# Swaps in a minibinder against bacterial FAD synthase

The target was bacterial FAD synthase: MPKRILTFGAFDPLHDGHRDLFAQARALGDQLHVVVARDSMIAAVKGHKASTKELDRLRAVVADPHVTTAQLGDELPEEYALLRSLYFDVLAAGYDQKPNDAGMREVLAEADQTAEVVRLRAYKPDVYKSSLLK

The starting binder was: SEKELEEKAKELAEKIKEFRELAKNKKENKEELEKVNEEILEMIEELKKLAKELGYELFIILLYPGYEDEIIFIKEPK

Predicted complex (target, then binder):
């Protein structure tokens, strides 16, 4: 049976480190769905505006050949409405993505999800950090 | 043809809607979700092939709730 992989992120802007994570995630299964954080979510959680607009980030993400489908995420941080509505087998977490694996499993359980959590490996982390690319 | 591309994109969008409705009751609809998901993957591959033949790159964007799912074609650069 096809295995469905989910990952999340801001991807602001998208860079080769992110593309490597997509390749790793896609290798775990048969399709990769990516949820791209909205500008409103980035502002609420990080306290600053995104450097690239959410639709531009979404288009850059879905253009990656490893991505099967992509969508924008929830507008507000206090809801798991989208996560509850998704159907997937694996949550692929970036190497530095919060929360830790136990925390992610708790969030999944709260959203009535039975997906496995897989932590992805870093790709040249000293070169492809979002803060270094600006 | 571009008309054929548009018709197939609409069919895919409707199948994705079906999948989303089924996903509201994941445990009860597990077998049907698996079947519809496989159909969606096949439809995506067919649509990508047709789009490429017409000089487009296919993107599938699922807009946040309340909006229709959107399938975007971008003409390949020269």

All structures and outcomes here were computed, and none was confirmed by experiment.

## The helices and the strand

Trial 1 swapped in F19M, K26E, E34D and I61S, and predicted binding was far weaker, with no reliable docking. Binder Lys26 had hydrogen-bonded to the backbone of target Arg84, while strand residue Ile61 had touched target Leu58. Glutamate cannot donate that bond and serine offers little nonpolar surface, so either could have contributed.

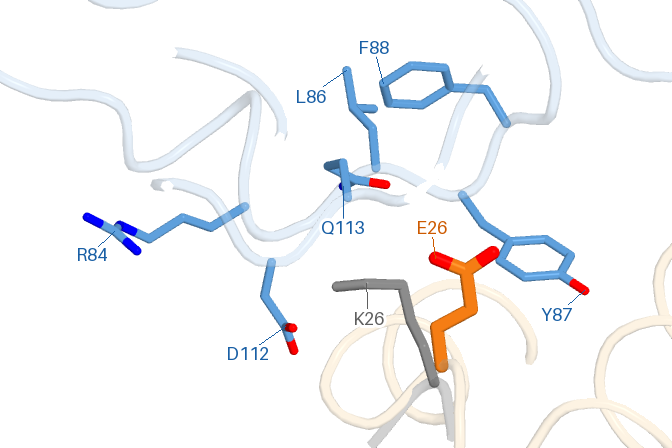
K26E overlaid on the earlier pose, with the old side chain gray, the new one orange, and target residues including Arg84, Tyr87 and Gln113 blue. The close-ups each come from a single predicted structure, whose polar contacts are dashed; the text follows the consensus of the predictions, so the two can differ.

In trial 2, E34F and I60F came out far behind the start in the prediction. No convincing complex formed. On the binder's second helix, Glu34 had made a salt bridge to target Arg4 and a hydrogen bond to target Tyr87, neither of which phenylalanine can supply.

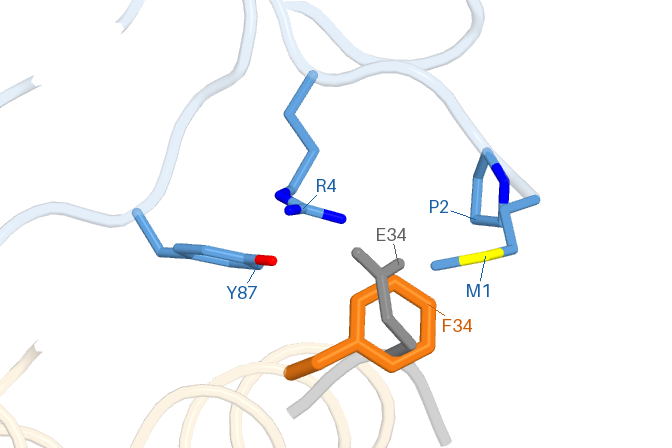
E34F beside target Met1, Arg4 and Tyr87.

Trial 3 combined K30R, E34D and F59R, which were predicted to strengthen binding and gave a new running best. Binder Arg59 kept the old ring's contacts with target Val62 and Ala63 and added hydrogen bonds to their backbone. That may have outweighed losing the bond from binder position 30 to target Tyr87 and the salt bridge at position 34.

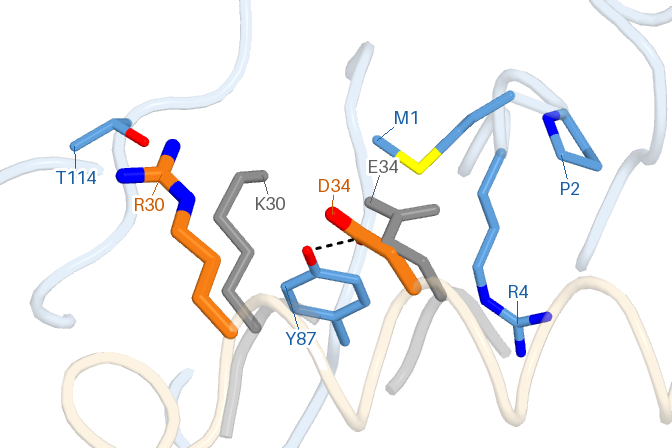
E34D and K30R near target Arg4, Tyr87 and Thr114.

## The second helix and the loop after the strand

With F19W, E38I and Y64L in trial 4, predicted binding was weaker than for the running best. Each gained a neighbor: Trp19 reached target Leu86, Ile38 target Met1, and Leu64 target Leu82. These added nonpolar contacts did not explain the decline.

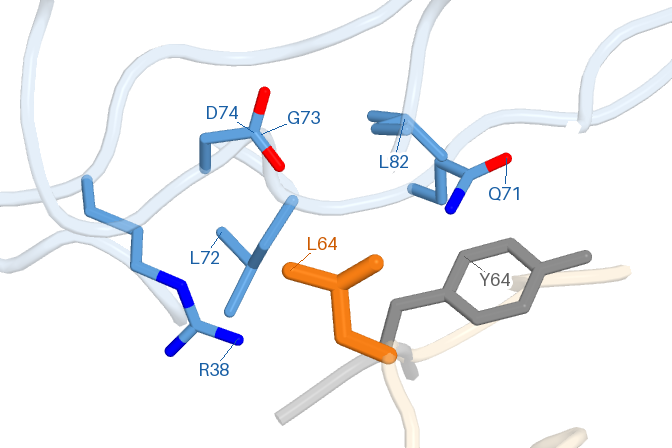
Y64L near target Arg38, Gln71 and Leu82.

Trial 5's D34V, E38W and L62F were predicted to diminish binding sharply, leaving no dependable placement. Valine could not keep Asp34's hydrogen bond to target Tyr87. The aromatics may also have been too bulky where Glu38 had met target Pro2 and Leu62 had met target His33.

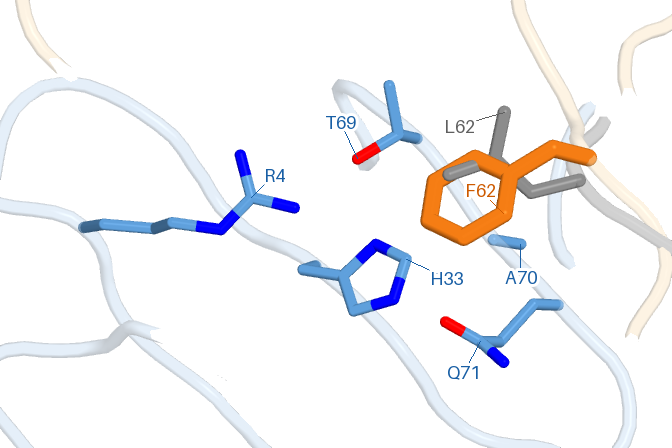
L62F among target His33, Thr69, Ala70 and Gln71.

L41P and Y64F, in trial 6, came out behind in the prediction. The binder shifted, and although both new residues made backbone hydrogen bonds, its Lys26 and Leu33 came away from target Tyr87. Proline tends to distort helices and may have done so in the second helix.

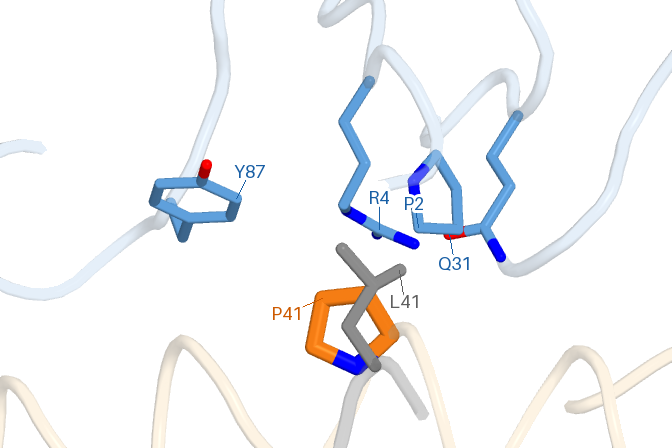
L41P near target Pro2 and Gln31, with the old binder overlaid on the new pose.

Trial 7 brought E31K, E38K, E42K and L63G, and predicted binding was much stronger, so all were carried forward. The contacts gave no clear reason: Lys38 still touched target Pro2, the other two lysines had no lasting partner, and Gly63 gave up leucine's contact with target Leu72. The more positive helix or glycine's backbone freedom could have helped.

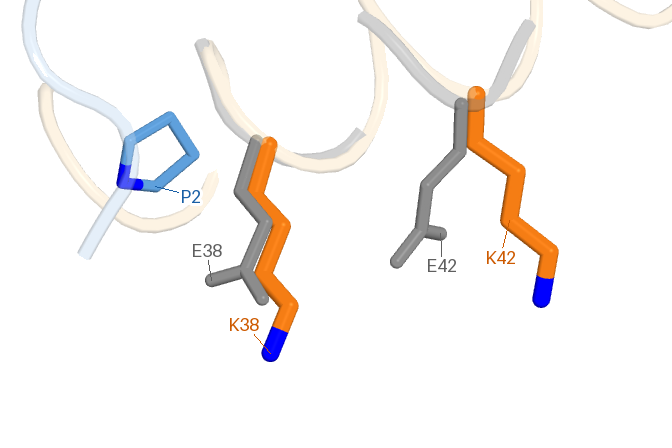
E38K and E42K with target Pro2.

## The strand and the Tyr87 patch

In trial 8, R30V, L33V, I61F and E68N were predicted to weaken binding greatly, and the docking became uncertain. Binder Arg30 and Leu33 had both rested on target Tyr87, which valines might not reach. Phenylalanine may also have overfilled Ile61's place against target Leu58 and Val62.

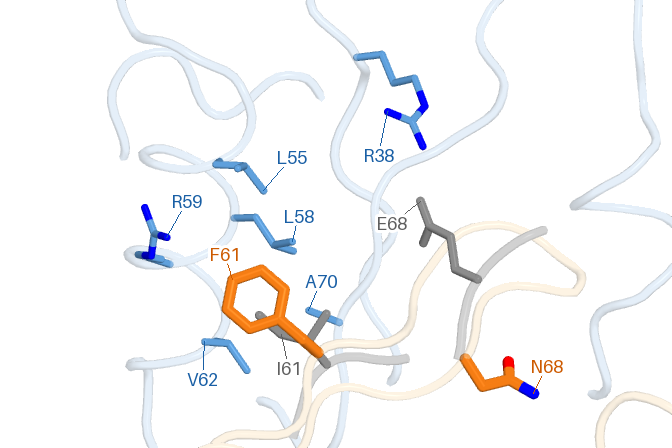
I61F and E68N with target Arg38, Leu58 and Val62.

Trial 9, with R20H and I60V, came out ahead in the prediction and became the running best. Like isoleucine, binder Val60 lay against target Thr69 and paired its backbone with target Ala70, while position 20 stayed out of regular contact. Valine suits a strand, but the unchanged contacts left the gain unexplained.

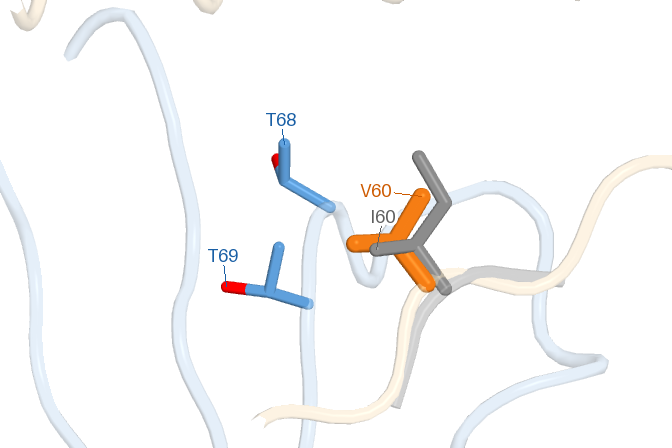
I60V beside target Thr68 and Thr69.

After A23E, D34E, R59E and P65R in trial 10, predicted binding was far weaker, with no trustworthy pose. Glu34 had been tolerated in the starting binder, so other swaps seemed likelier causes. Among them were the charge reversal beside target Val62 and Ala63 and the removal of Pro65 from target Leu82.

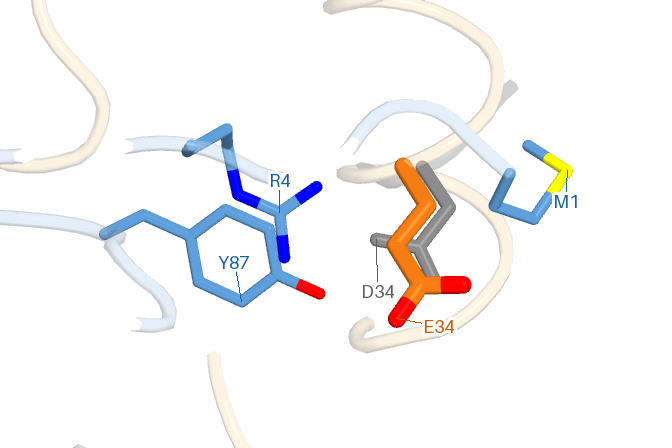
D34E overlaid on the earlier pose, near target Met1, Arg4 and Tyr87.

Trial 11 paired K38F with L41Q and fell far behind in the prediction. Both residues still touched target Pro2, and Gln41 hydrogen-bonded to target Gln31, where leucine had offered nonpolar contact. Losses farther away may have outweighed the gains: Lys26 left target Tyr87 and Pro65 left target Leu82.

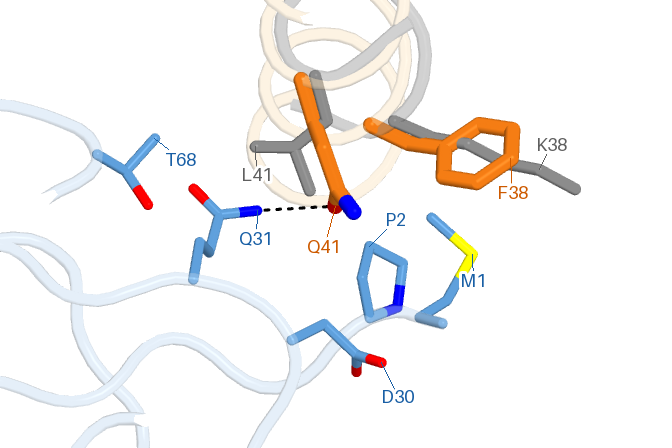
L41Q and K38F near target Pro2 and Gln31.

F19L and K35A were predicted to weaken binding in trial 12. On the binder's first helix, Leu19 only grazed target Tyr87, where phenylalanine had sat firmly, and Lys26 also lost that ring. Since Lys35 had merely brushed target Met1, the missing aromatic seemed the likelier cause.

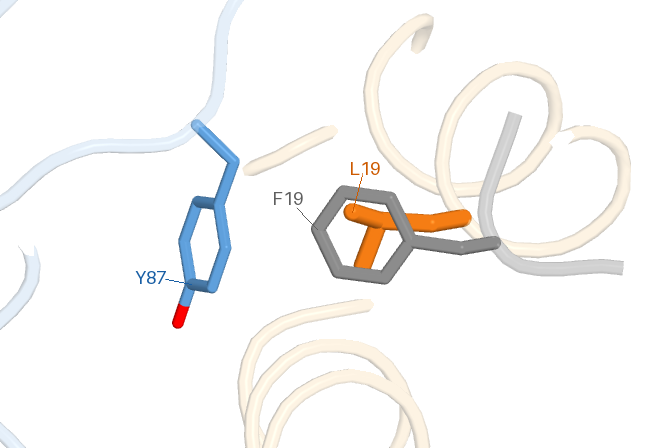
F19L beside target Tyr87.

## The loop and the helical contacts

Trial 13 made the swaps R59K and L62I, and predicted binding was much weaker. Binder Lys59 kept arginine's neighbors, but Ile62 lost target His33 and Gln71, and the following loop lost hydrogen bonds to target Gln71 and Asp74. Isoleucine branches closer to the backbone than leucine, which may have displaced the loop.

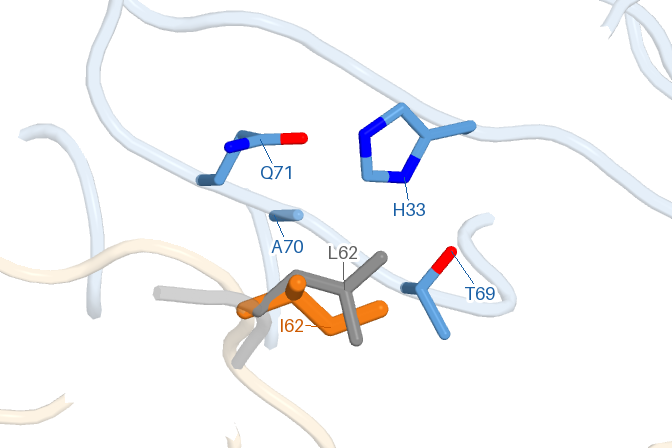
L62I among target His33, Thr69, Ala70 and Gln71.

In trial 14, F19W and I44M came out behind in the prediction. Trp19 added target Arg4 and Met44 settled against target Thr68 and Thr69, but Leu41 lost target Pro2 and Tyr64 lost target Gly73. The larger or longer side chains perhaps gained contact at the expense of the existing fit.

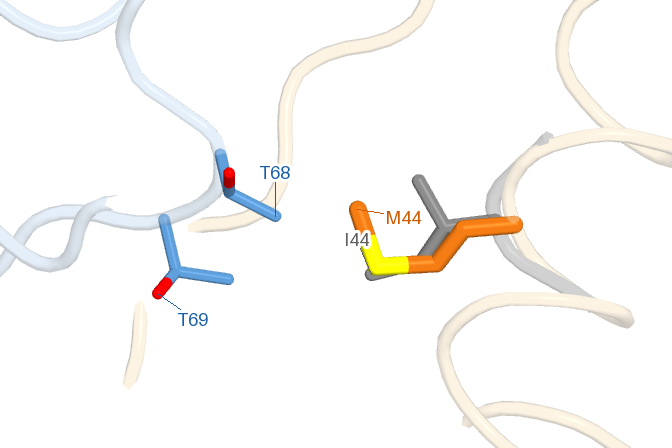
I44M beside target Thr68 and Thr69.

Trial 15's K27Y and Y64S were predicted to diminish binding. Tyr27 replaced a salt bridge to target Asp112 with a hydrogen bond. Ser64 bonded to target Arg38 but gave up tyrosine's hold on target Gly73 and Asp74, and Pro65 left target Leu82. The loop's new contacts apparently did not compensate.

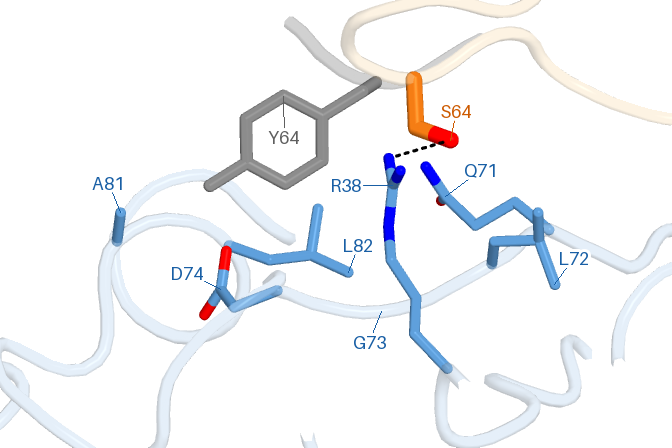
Y64S near target Arg38, Gly73 and Asp74.

With D34K, N37K, L41E and R59V in trial 16, predicted binding was far weaker and no credible complex emerged. Binder Asp34 had by then formed a salt bridge with target Arg4, which Asn37 also touched. Lysines at both positions probably repelled that arginine, while Glu41 put charge into a nonpolar contact.

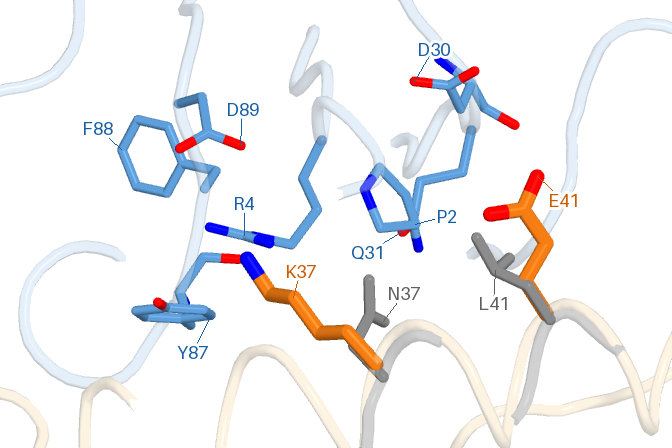
N37K and L41E overlaid on the earlier pose, near target Pro2, Arg4 and Gln31.

Trial 17 introduced R30Y, K35Y, R59H and Y64D and landed far behind in the prediction. Asp64 gained a salt bridge to target Arg38, but Tyr30 hardly reached target Tyr87, and the binder lost hydrogen bonds to target Tyr87, Gln71 and Asp74. The new ion pair seemed a poor exchange.

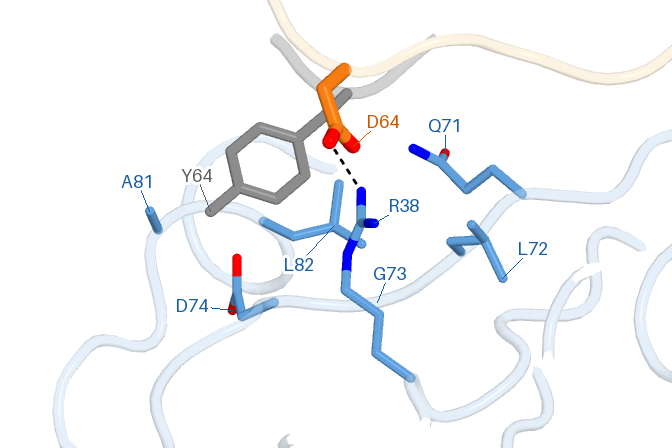
Y64D near target Arg38, Gln71 and Asp74.

N37Q and P65I, in trial 18, were predicted to weaken binding severely. Binder Gln37 kept the hydrogen bond to target Gln31, yet Asp34's bridge to target Arg4 disappeared, possibly disturbed by the longer amide. Ile65 also lost target Leu82, suggesting that hydrophobicity alone could not replace proline's shape.

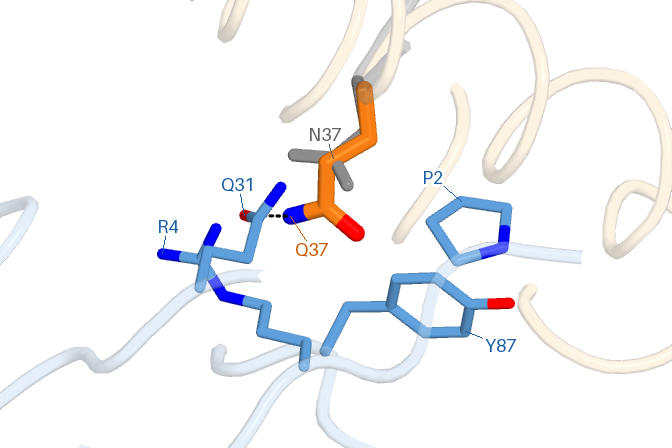
N37Q near target Arg4 and Gln31.

Trial 19 combined R59Y, G63S, Y64N and P65V, and predicted binding was much weaker. Binder Tyr59 still lay against target Val62 and Ala63, but the three new loop residues only skimmed the target, losing the bonds to its Gln71 and Asp74. Glycine and proline had probably set the turn that positioned Tyr64.

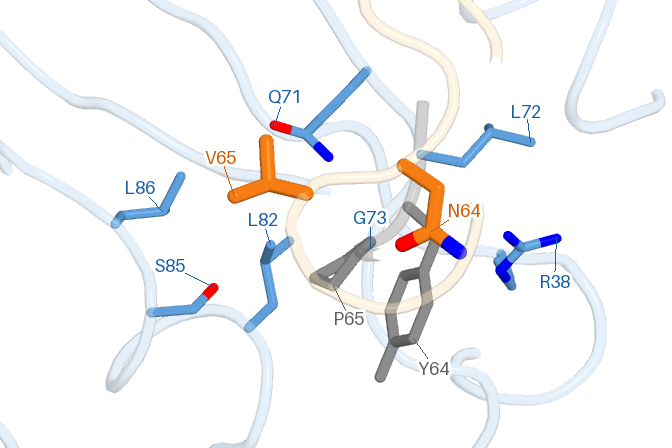
Y64N and P65V near target Gln71, Leu82 and Ser85.

## The whole interface

The best design came from trial 9 and carried R20H, K30R, E31K, E34D, E38K, E42K, F59R, I60V and L63G. Its predicted binding was far stronger than the start's, with a confidently modelled interface.

Its sequence was: SEKELEEKAKELAEKIKEFHELAKNKKENRKELDKVNKEILKMIEELKKLAKELGYELRVILGYPGYEDEIIFIKEPK

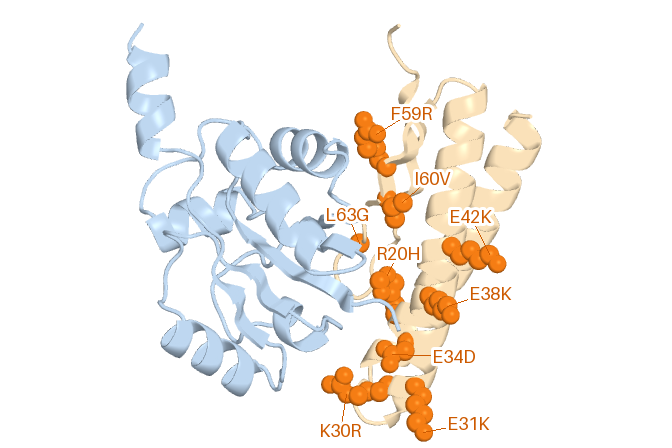
The final complex, with the target pale blue, the binder pale orange and side chains that differ from the start as orange spheres.

Around target Tyr87, the predictions favored a cluster of binder Phe19, Lys26, Arg30 and Leu33, with Lys27 nearby pairing with target Asp112. They also favored an acid at binder position 34 for target Arg4 and Tyr87, a short amide at 37 for target Gln31, and leucine at 41 against target Pro2.

Along the binder's strand and loop, they favored Arg59 and nonpolar Ile61 against the target's helix, with Val60 and Leu62 pairing their backbones with target Ala70. Binder Gly63, Tyr64 and Pro65 then met target Gln71, Asp74 and Leu82, respectively.

Because swaps always came in groups, individual preferences remained inferences. On that basis, the predictions favored avoiding lysines beside target Arg4, proline within the second helix, larger or smaller replacements for binder Phe19, and swaps that bought a new contact by disturbing the loop.